# Mutating a minibinder against the ferric uptake regulation protein

The target is the ferric uptake regulation protein from the Bacteroidota/Chlorobiota group.

Target sequence: MDYNSSIEILKKYIKENNLRSTPERERILKEVIKLDDHFNAEQLYNHLKKKDDKIVLATVYNTLDLFVSTGILTKYRLGAEHSYYEKVIDKPGHHHLICLECGSIVEFVAETLSNYEIKIAKQNNFKIHNSTHQIFGICEECQQKK

Starting binder sequence: GKQYLEIEMPVVKDGEVVAVIEIIFEVEGGIPRVVSINYLEKDEEGLKNIEKELEEAVRRALRIARRVIKAQ

Modelled complex:
Amino acid sequence: MDYNSSIEILKKYIKENNLRSTPERERILKEVIKLDDHFNAEQLYNHLKKKDDKIVLATVYNTLDLFVSTGILTKYRLGAEHSYYEKVIDKPGHHHLICLECGSIVEFVAETLSNYEIKIAKQNNFKIHNSTHQIFGICEECQQKK
Amino acid sequence: GKQYLEIEMPVVKDGEVVAVIEIIFEVEGGIPRVVSINYLEKDEEGLKNIEKELEEAVRRALRIARRVIKAQ
């Protein structure tokens, strides 16, 4: 998900829920979208503080939880550790390679498969809401254990 | 020991968030097991016929759970 799509989601949510728009939320969103992996609130706060000396940790927590409510982020916590956040992946036509031995999941995009699905749906007057494909096998790492 | 992994996952239908669910996994021996699913936020009108979207949200949560456990 890129920033332009994410800012539209955030602005819609703010308007629909009668919340106040703040430039600080948009600045936080911009930095969140640049991250490629998971993070906790303190990691993001330390990064933001280098650019804006006046940012407050509580604001970072509240803003990240808002982003979960909008569907931009997911939140998870293992045991008593800090909460972690990561972007929701919602690209259409995502398919999965699933290792039967370790359970690893590799996501892939196959435009040709997606196009074929659309063709079949049209031929049957079927409205597509979603499609997913799972390929089960043995990942490279598990193959090498033998 | 047992550990618990708590995941807050948005449920999306037709490009709109209709709920946020909390999924709690019990993790023992490197294996996650769902022990509860609760709604944290929900749009009552959007909740009609969401079984497919809910299954997808749980599947995303399980993928996160397996990744987190493997990193242990």

Every structure and binding effect described here is a computational prediction, not a measurement.

## Q3L

Binder Q3, on the first strand, rests against target L78. Replacing it with leucine is predicted to stabilize the complex. L3 keeps the same partner, and a nonpolar side chain probably suits that leucine better than an amide does. This mutant becomes the parent.

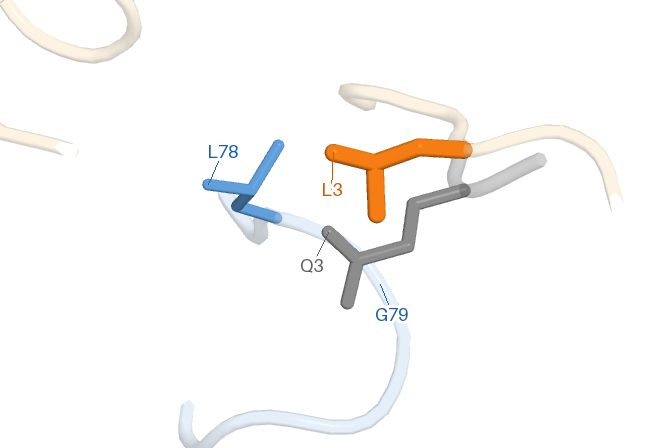
Q3L beside target L78 and G79, with the old side chain in gray, the new one in orange and target residues in blue. Each close-up shows one of several predicted models, with close polar atoms joined by dashes; the discussion ignores those that don't recur across predictions.

## V12F and I21V

Neither binder V12, on the first strand, nor I21, on the second, holds a steady contact with the target. With both mutated, the modelled interface improves greatly.

F12 lies against target G71, V88, K91 and P92, while V21 makes no contact. Binder R63 also gains a salt bridge to target D90. The ring is the likelier contributor, since it covers surface that valine did not reach, but this pair does not separate the two mutations. Both carry forward.

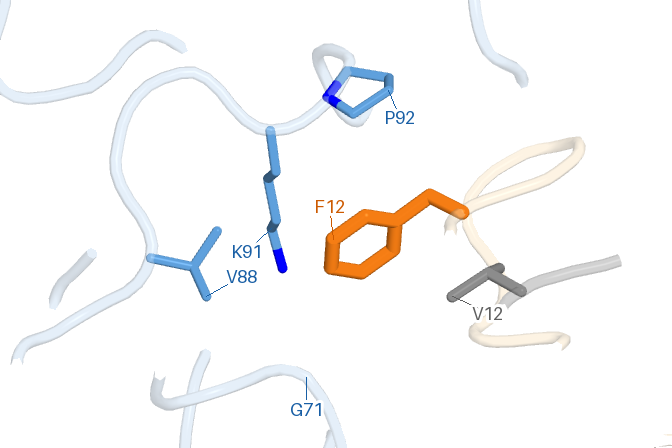
V12F with target G71, V88, K91 and P92.

## E16K, I31K, G46A and K52E

Binder E16, on the second strand, forms a salt bridge with target K12 but also sits near the target's own E16, a like charge. In the parent, I31 on the third strand, G46 in a loop and K52 on the helix have no lasting target contacts. The combined mutant ranks better.

None of the new side chains engages the target, although binder E8 gains a backbone hydrogen bond to target T74. Relief of charge repulsion or a steadier binder fold could contribute, but the contacts single out no cause. All four mutations enter the parent.

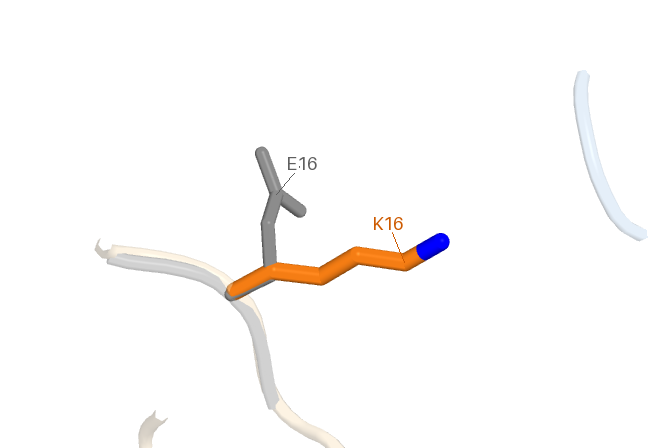
E16K, with the old binder overlaid on the new pose and no target residue near enough to draw.

## E52D, E53G, E56Q and R67N

These mutations all lie on the binder's helix. E52 is free of the target, E53 grazes target H129, and E56 hydrogen-bonds to target N130. R67 hydrogen-bonds to target Y76 and forms a salt bridge with target E86. Together, the changes are expected to hurt, and the parent is kept.

D52 now meets H129, but G53 and N67 touch nothing and Q56 only brushes N130. The lost polar bonds are a plausible cause, as is the tendency of glycine to loosen a helix.

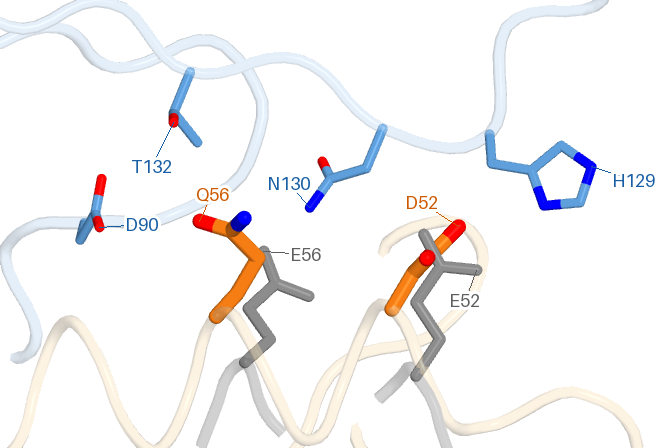
E56Q and E52D near target D90, H129, N130 and T132.

## K70R

Binder K70, late in the helix, has no stable partner on the target. With arginine there, the design ranks about the same. R70 finds no partner either, so exchanging one positive side chain for another appears to matter little here. The parent retains K70.

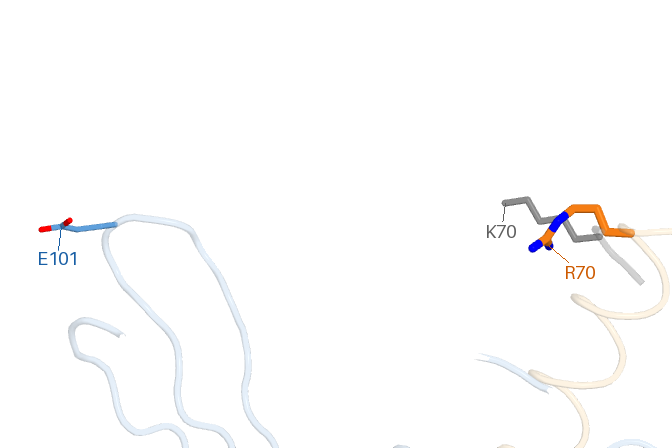
K70R with target E101.

## F12Y

In the parent, binder F12 sits against target G71, V88 and K91. Adding a hydroxyl to its ring is predicted to destabilize the complex.

Y12 hydrogen-bonds to the backbone of G71 and touches K91 and P92, but it no longer contacts V88. Binder R60 also leaves target D90. The new hydrogen bond apparently does not repay the lost nonpolar packing and the cost of taking a hydroxyl out of water. F12 stays.

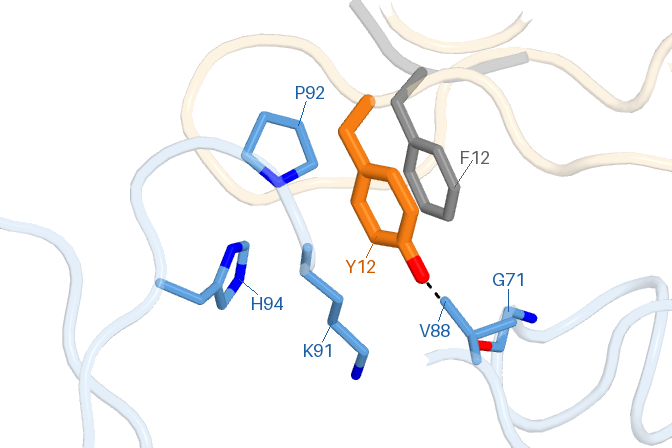
F12Y among target G71, V88, K91, P92 and H94.

## E52F

Binder E52, on the helix, makes no steady contact with the target. Substituting phenylalanine leaves the ranking essentially unchanged. The ring does reach target K127 and I128, but this peripheral patch may be too exposed to reward it. The mutation is not adopted.

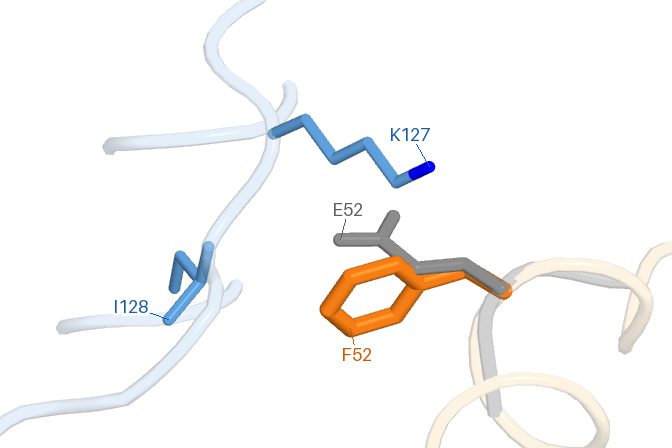
E52F with target K127 and I128, the old binder overlaid on the new pose.

## E41S

From the third strand, binder E41 hydrogen-bonds to target S69. When it is shortened to serine, the modelled interface deteriorates.

S41 makes no contact, presumably because it cannot span the gap. Binder P10 also loses target V88, and binder I64 loses target E86, which suggests that the glutamate helps set how the binder sits. The parent keeps E41.

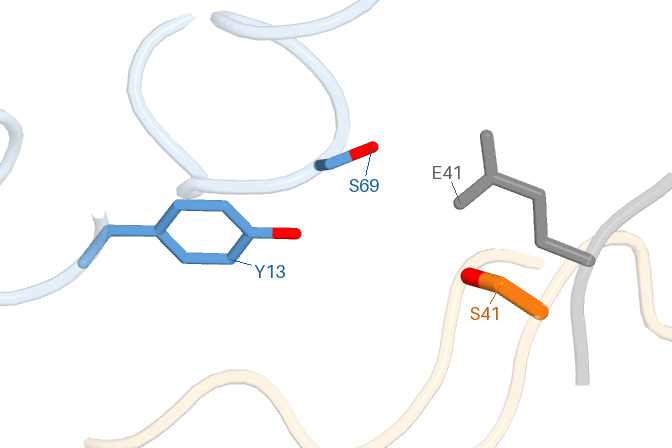
E41S near target Y13 and S69.

## R63H and V68N

On the binder's helix, R63 lies against target D90 and forms a salt bridge with it, while V68 contacts target Y76 and L78. The double mutant ranks far worse and is set aside.

H63, shorter and mostly uncharged, loses D90. N68 still touches Y76 and adds a hydrogen bond to it, but gives up L78. Either the broken salt bridge or the polar amide in a hydrophobic cluster could account for the drop, and both may contribute.

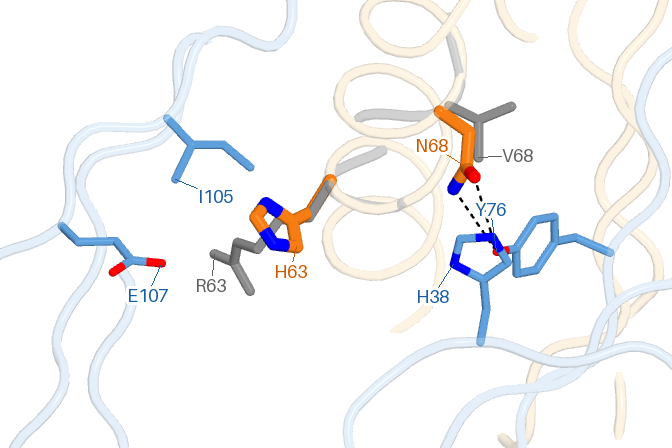
V68N and R63H with target H38, Y76, I105 and E107, the old binder overlaid on the new pose.

## I7V, E52Q, R60Q and R67E

Binder I7, on the first strand, leans on target Y76. Along the helix, E52 has no partner, R60 touches target D90, and R67 bonds to target Y76 and E86. This combination is predicted to destabilize the complex severely, so none of it carries forward.

V7 and Q60 keep their partners and Q52 still has none. E67, however, loses both bonds and puts a negative charge beside E86, while binder F12 slips off target K91. The charge reversal is the most obvious suspect, though it is not tested alone.

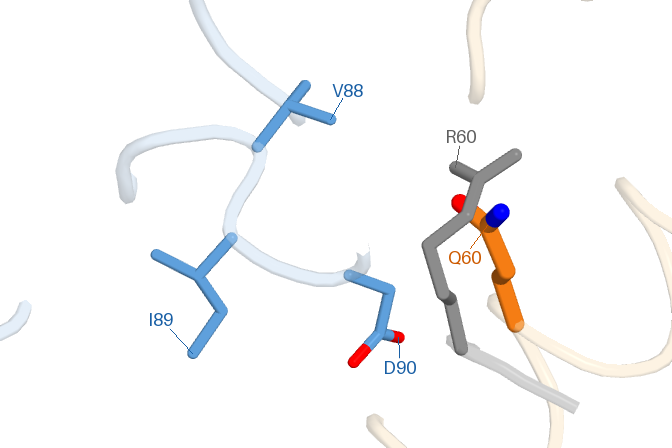
R60Q with target V88, I89 and D90.

## R67Y

Here binder R67, with its hydrogen bond to target Y76 and salt bridge to target E86, is the only residue changed. Tyrosine in its place is expected to hurt.

Y67 hydrogen-bonds to E86, but the salt bridge and the link to Y76 are gone. A neutral hydroxyl seems a poor substitute for a guanidinium group that supplies both positive charge and several hydrogen-bond donors. R67 remains in the parent.

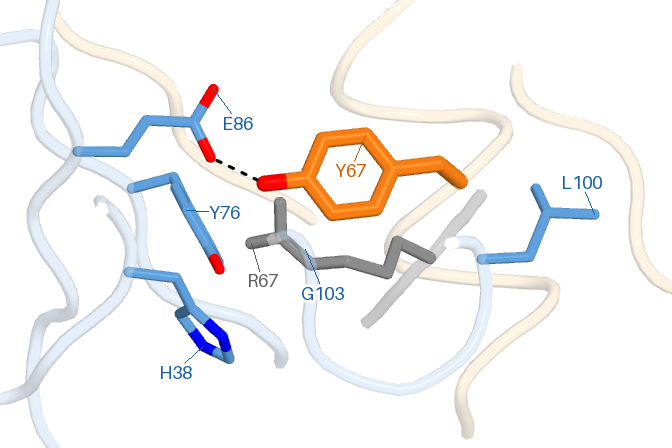
R67Y with target H38, Y76, E86, L100 and G103.

## L5Y

Binder L5, on the first strand, nestles against target Y76 and L78. With tyrosine at this position, the modelled interface deteriorates sharply.

Y5 retains only L78, and binder V68 and Q72 both lose their contact with that residue. The larger ring probably crowds the cluster and displaces the end of the helix. The parent keeps its leucine.

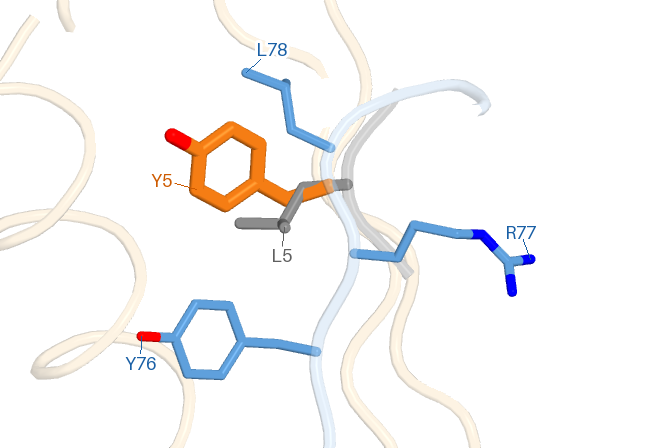
L5Y against target Y76, R77 and L78.

## L5N, I7T, V20L and R67M

Binder L5, I7 and R67 all converge on target Y76, with L5 also touching L78 and R67 pairing with E86. V20, on the binder's second strand, only skims target V68 and S69. The mutant ranks far worse and is dropped.

Its placement on the target is too uncertain for new contacts to be read. Making two hydrophobic strand residues polar while removing the arginine's charge plausibly undermines the whole patch around Y76, but no single mutation can be blamed.

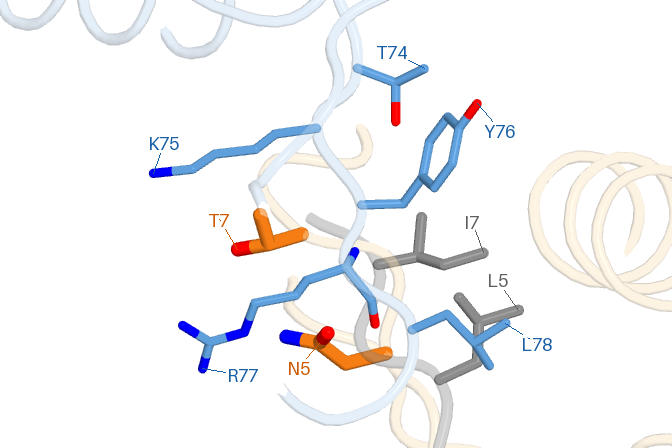
I7T and L5N with target T74, K75, Y76, R77 and L78, the mutant overlaid on the earlier design's pose.

## L3Q, F12V, A46G and E52K

These mutations restore the starting residues at their positions. Binder L3 touches target L78 and F12 covers target G71, V88 and K91, whereas A46 and E52 have no steady contacts. The reversion is expected to hurt badly, and the parent stands.

Q3 still meets L78, but V12, G46 and K52 do not engage the target. Binder R60 loses its contact with target D90, and R63 loses its salt bridge there. This mirrors the gain seen with V12F and suggests that the ring helps hold the helix near D90.

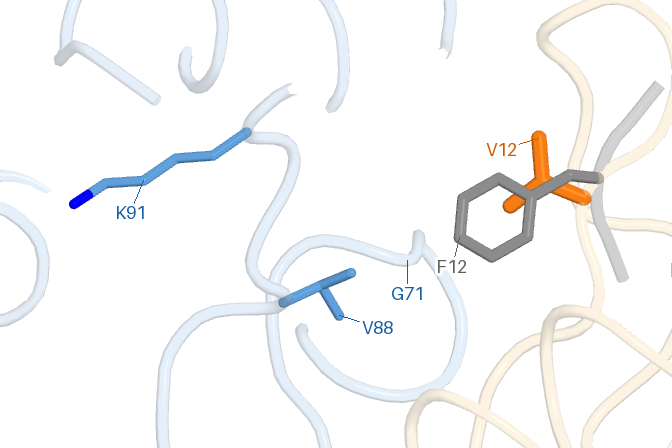
F12V with target G71, V88 and K91.

## V17L

Binder V17, on the second strand, makes only glancing contact with target S69, T70 and G71. Lengthening it to leucine is predicted to destabilize the complex.

L17 settles against T70 and G71, but target T74 loses both its hydrogen bond with binder E8 and its contact with binder I64. The extra bulk may nudge the binder out of position, and leucine is also generally less suited to a strand than valine. V17 is retained.

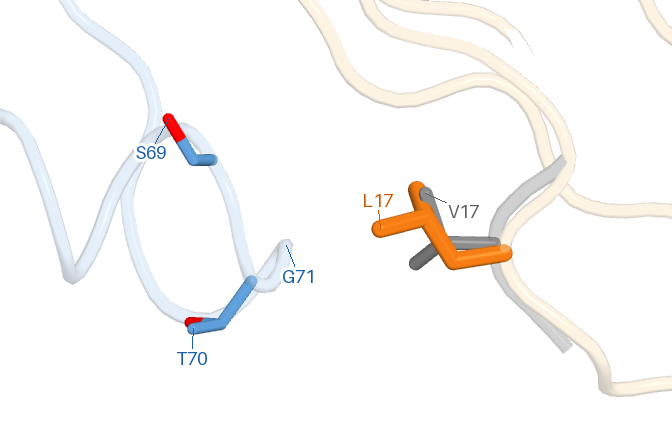
V17L beside target S69, T70 and G71, with the old binder overlaid on the new pose.

## L3E and F12V

Both mutations fall on the binder's first strand, where L3 contacts target L78 and F12 contacts target G71, V88 and K91. The pair ranks far worse and is not kept.

E3 stays against L78, placing a charge on a nonpolar surface, and V12 again falls short of the target. Binder R63 loses its salt bridge to target D90, and binder I64 leaves target T74. Both mutants containing F12V fare poorly, but each also changes position 3, so the cost may be shared.

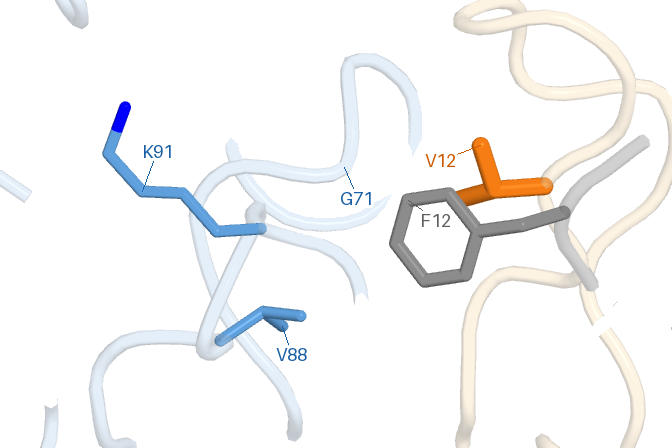
F12V near target G71, V88 and K91.

## The best design

The best design carries Q3L, V12F, I21V, E16K, I31K, G46A and K52E. It ranks far better than the starting binder, and its interface is predicted with confidence.

Final binder sequence: GKLYLEIEMPVFKDGKVVAVVEIIFEVEGGKPRVVSINYLEKDEEALKNIEEELEEAVRRALRIARRVIKAQ

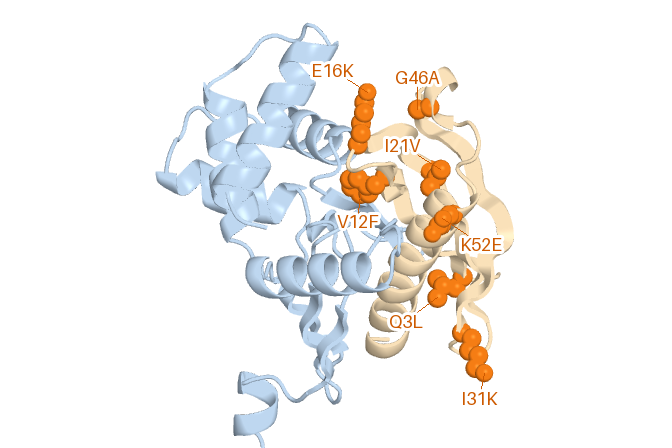
The final complex, with the target in pale blue, the binder in pale orange and side chains that differ from the start as orange spheres.

## What the predictions favor

The modelled interface is built on strand pairing. The backbones of binder Y4, E6 and E8 hydrogen-bond to target G79, R77 and K75, and E6 adds a salt bridge to R77. These pairings are never mutated, so their individual worth is untested.

Beside them, target Y76 and L78 favor aliphatic side chains, supplied by binder L3, L5, I7, I64 and V68. Leucine ranks above glutamine at position 3 and far above tyrosine at position 5. Mutants that put polar residues at 5, 7 or 68 all rank far worse, though always alongside other changes. At position 12, the predictions favor phenylalanine, which covers target G71, V88 and K91.

Around this core, the predictions favor long, charged side chains: binder R67 for target E86 and Y76, E41 for target S69 and, on less direct evidence, R63 for target D90. Positions 52 and 70 tolerate the single substitutions tried, without predicted benefit.

The changes to avoid are extra bulk at positions 5 and 17, a smaller or hydroxylated side chain at 12, a short one at 41, and loss of the positive charge at 67. A new contact that displaces an established one, as with F12Y and V17L, is not predicted to pay for itself.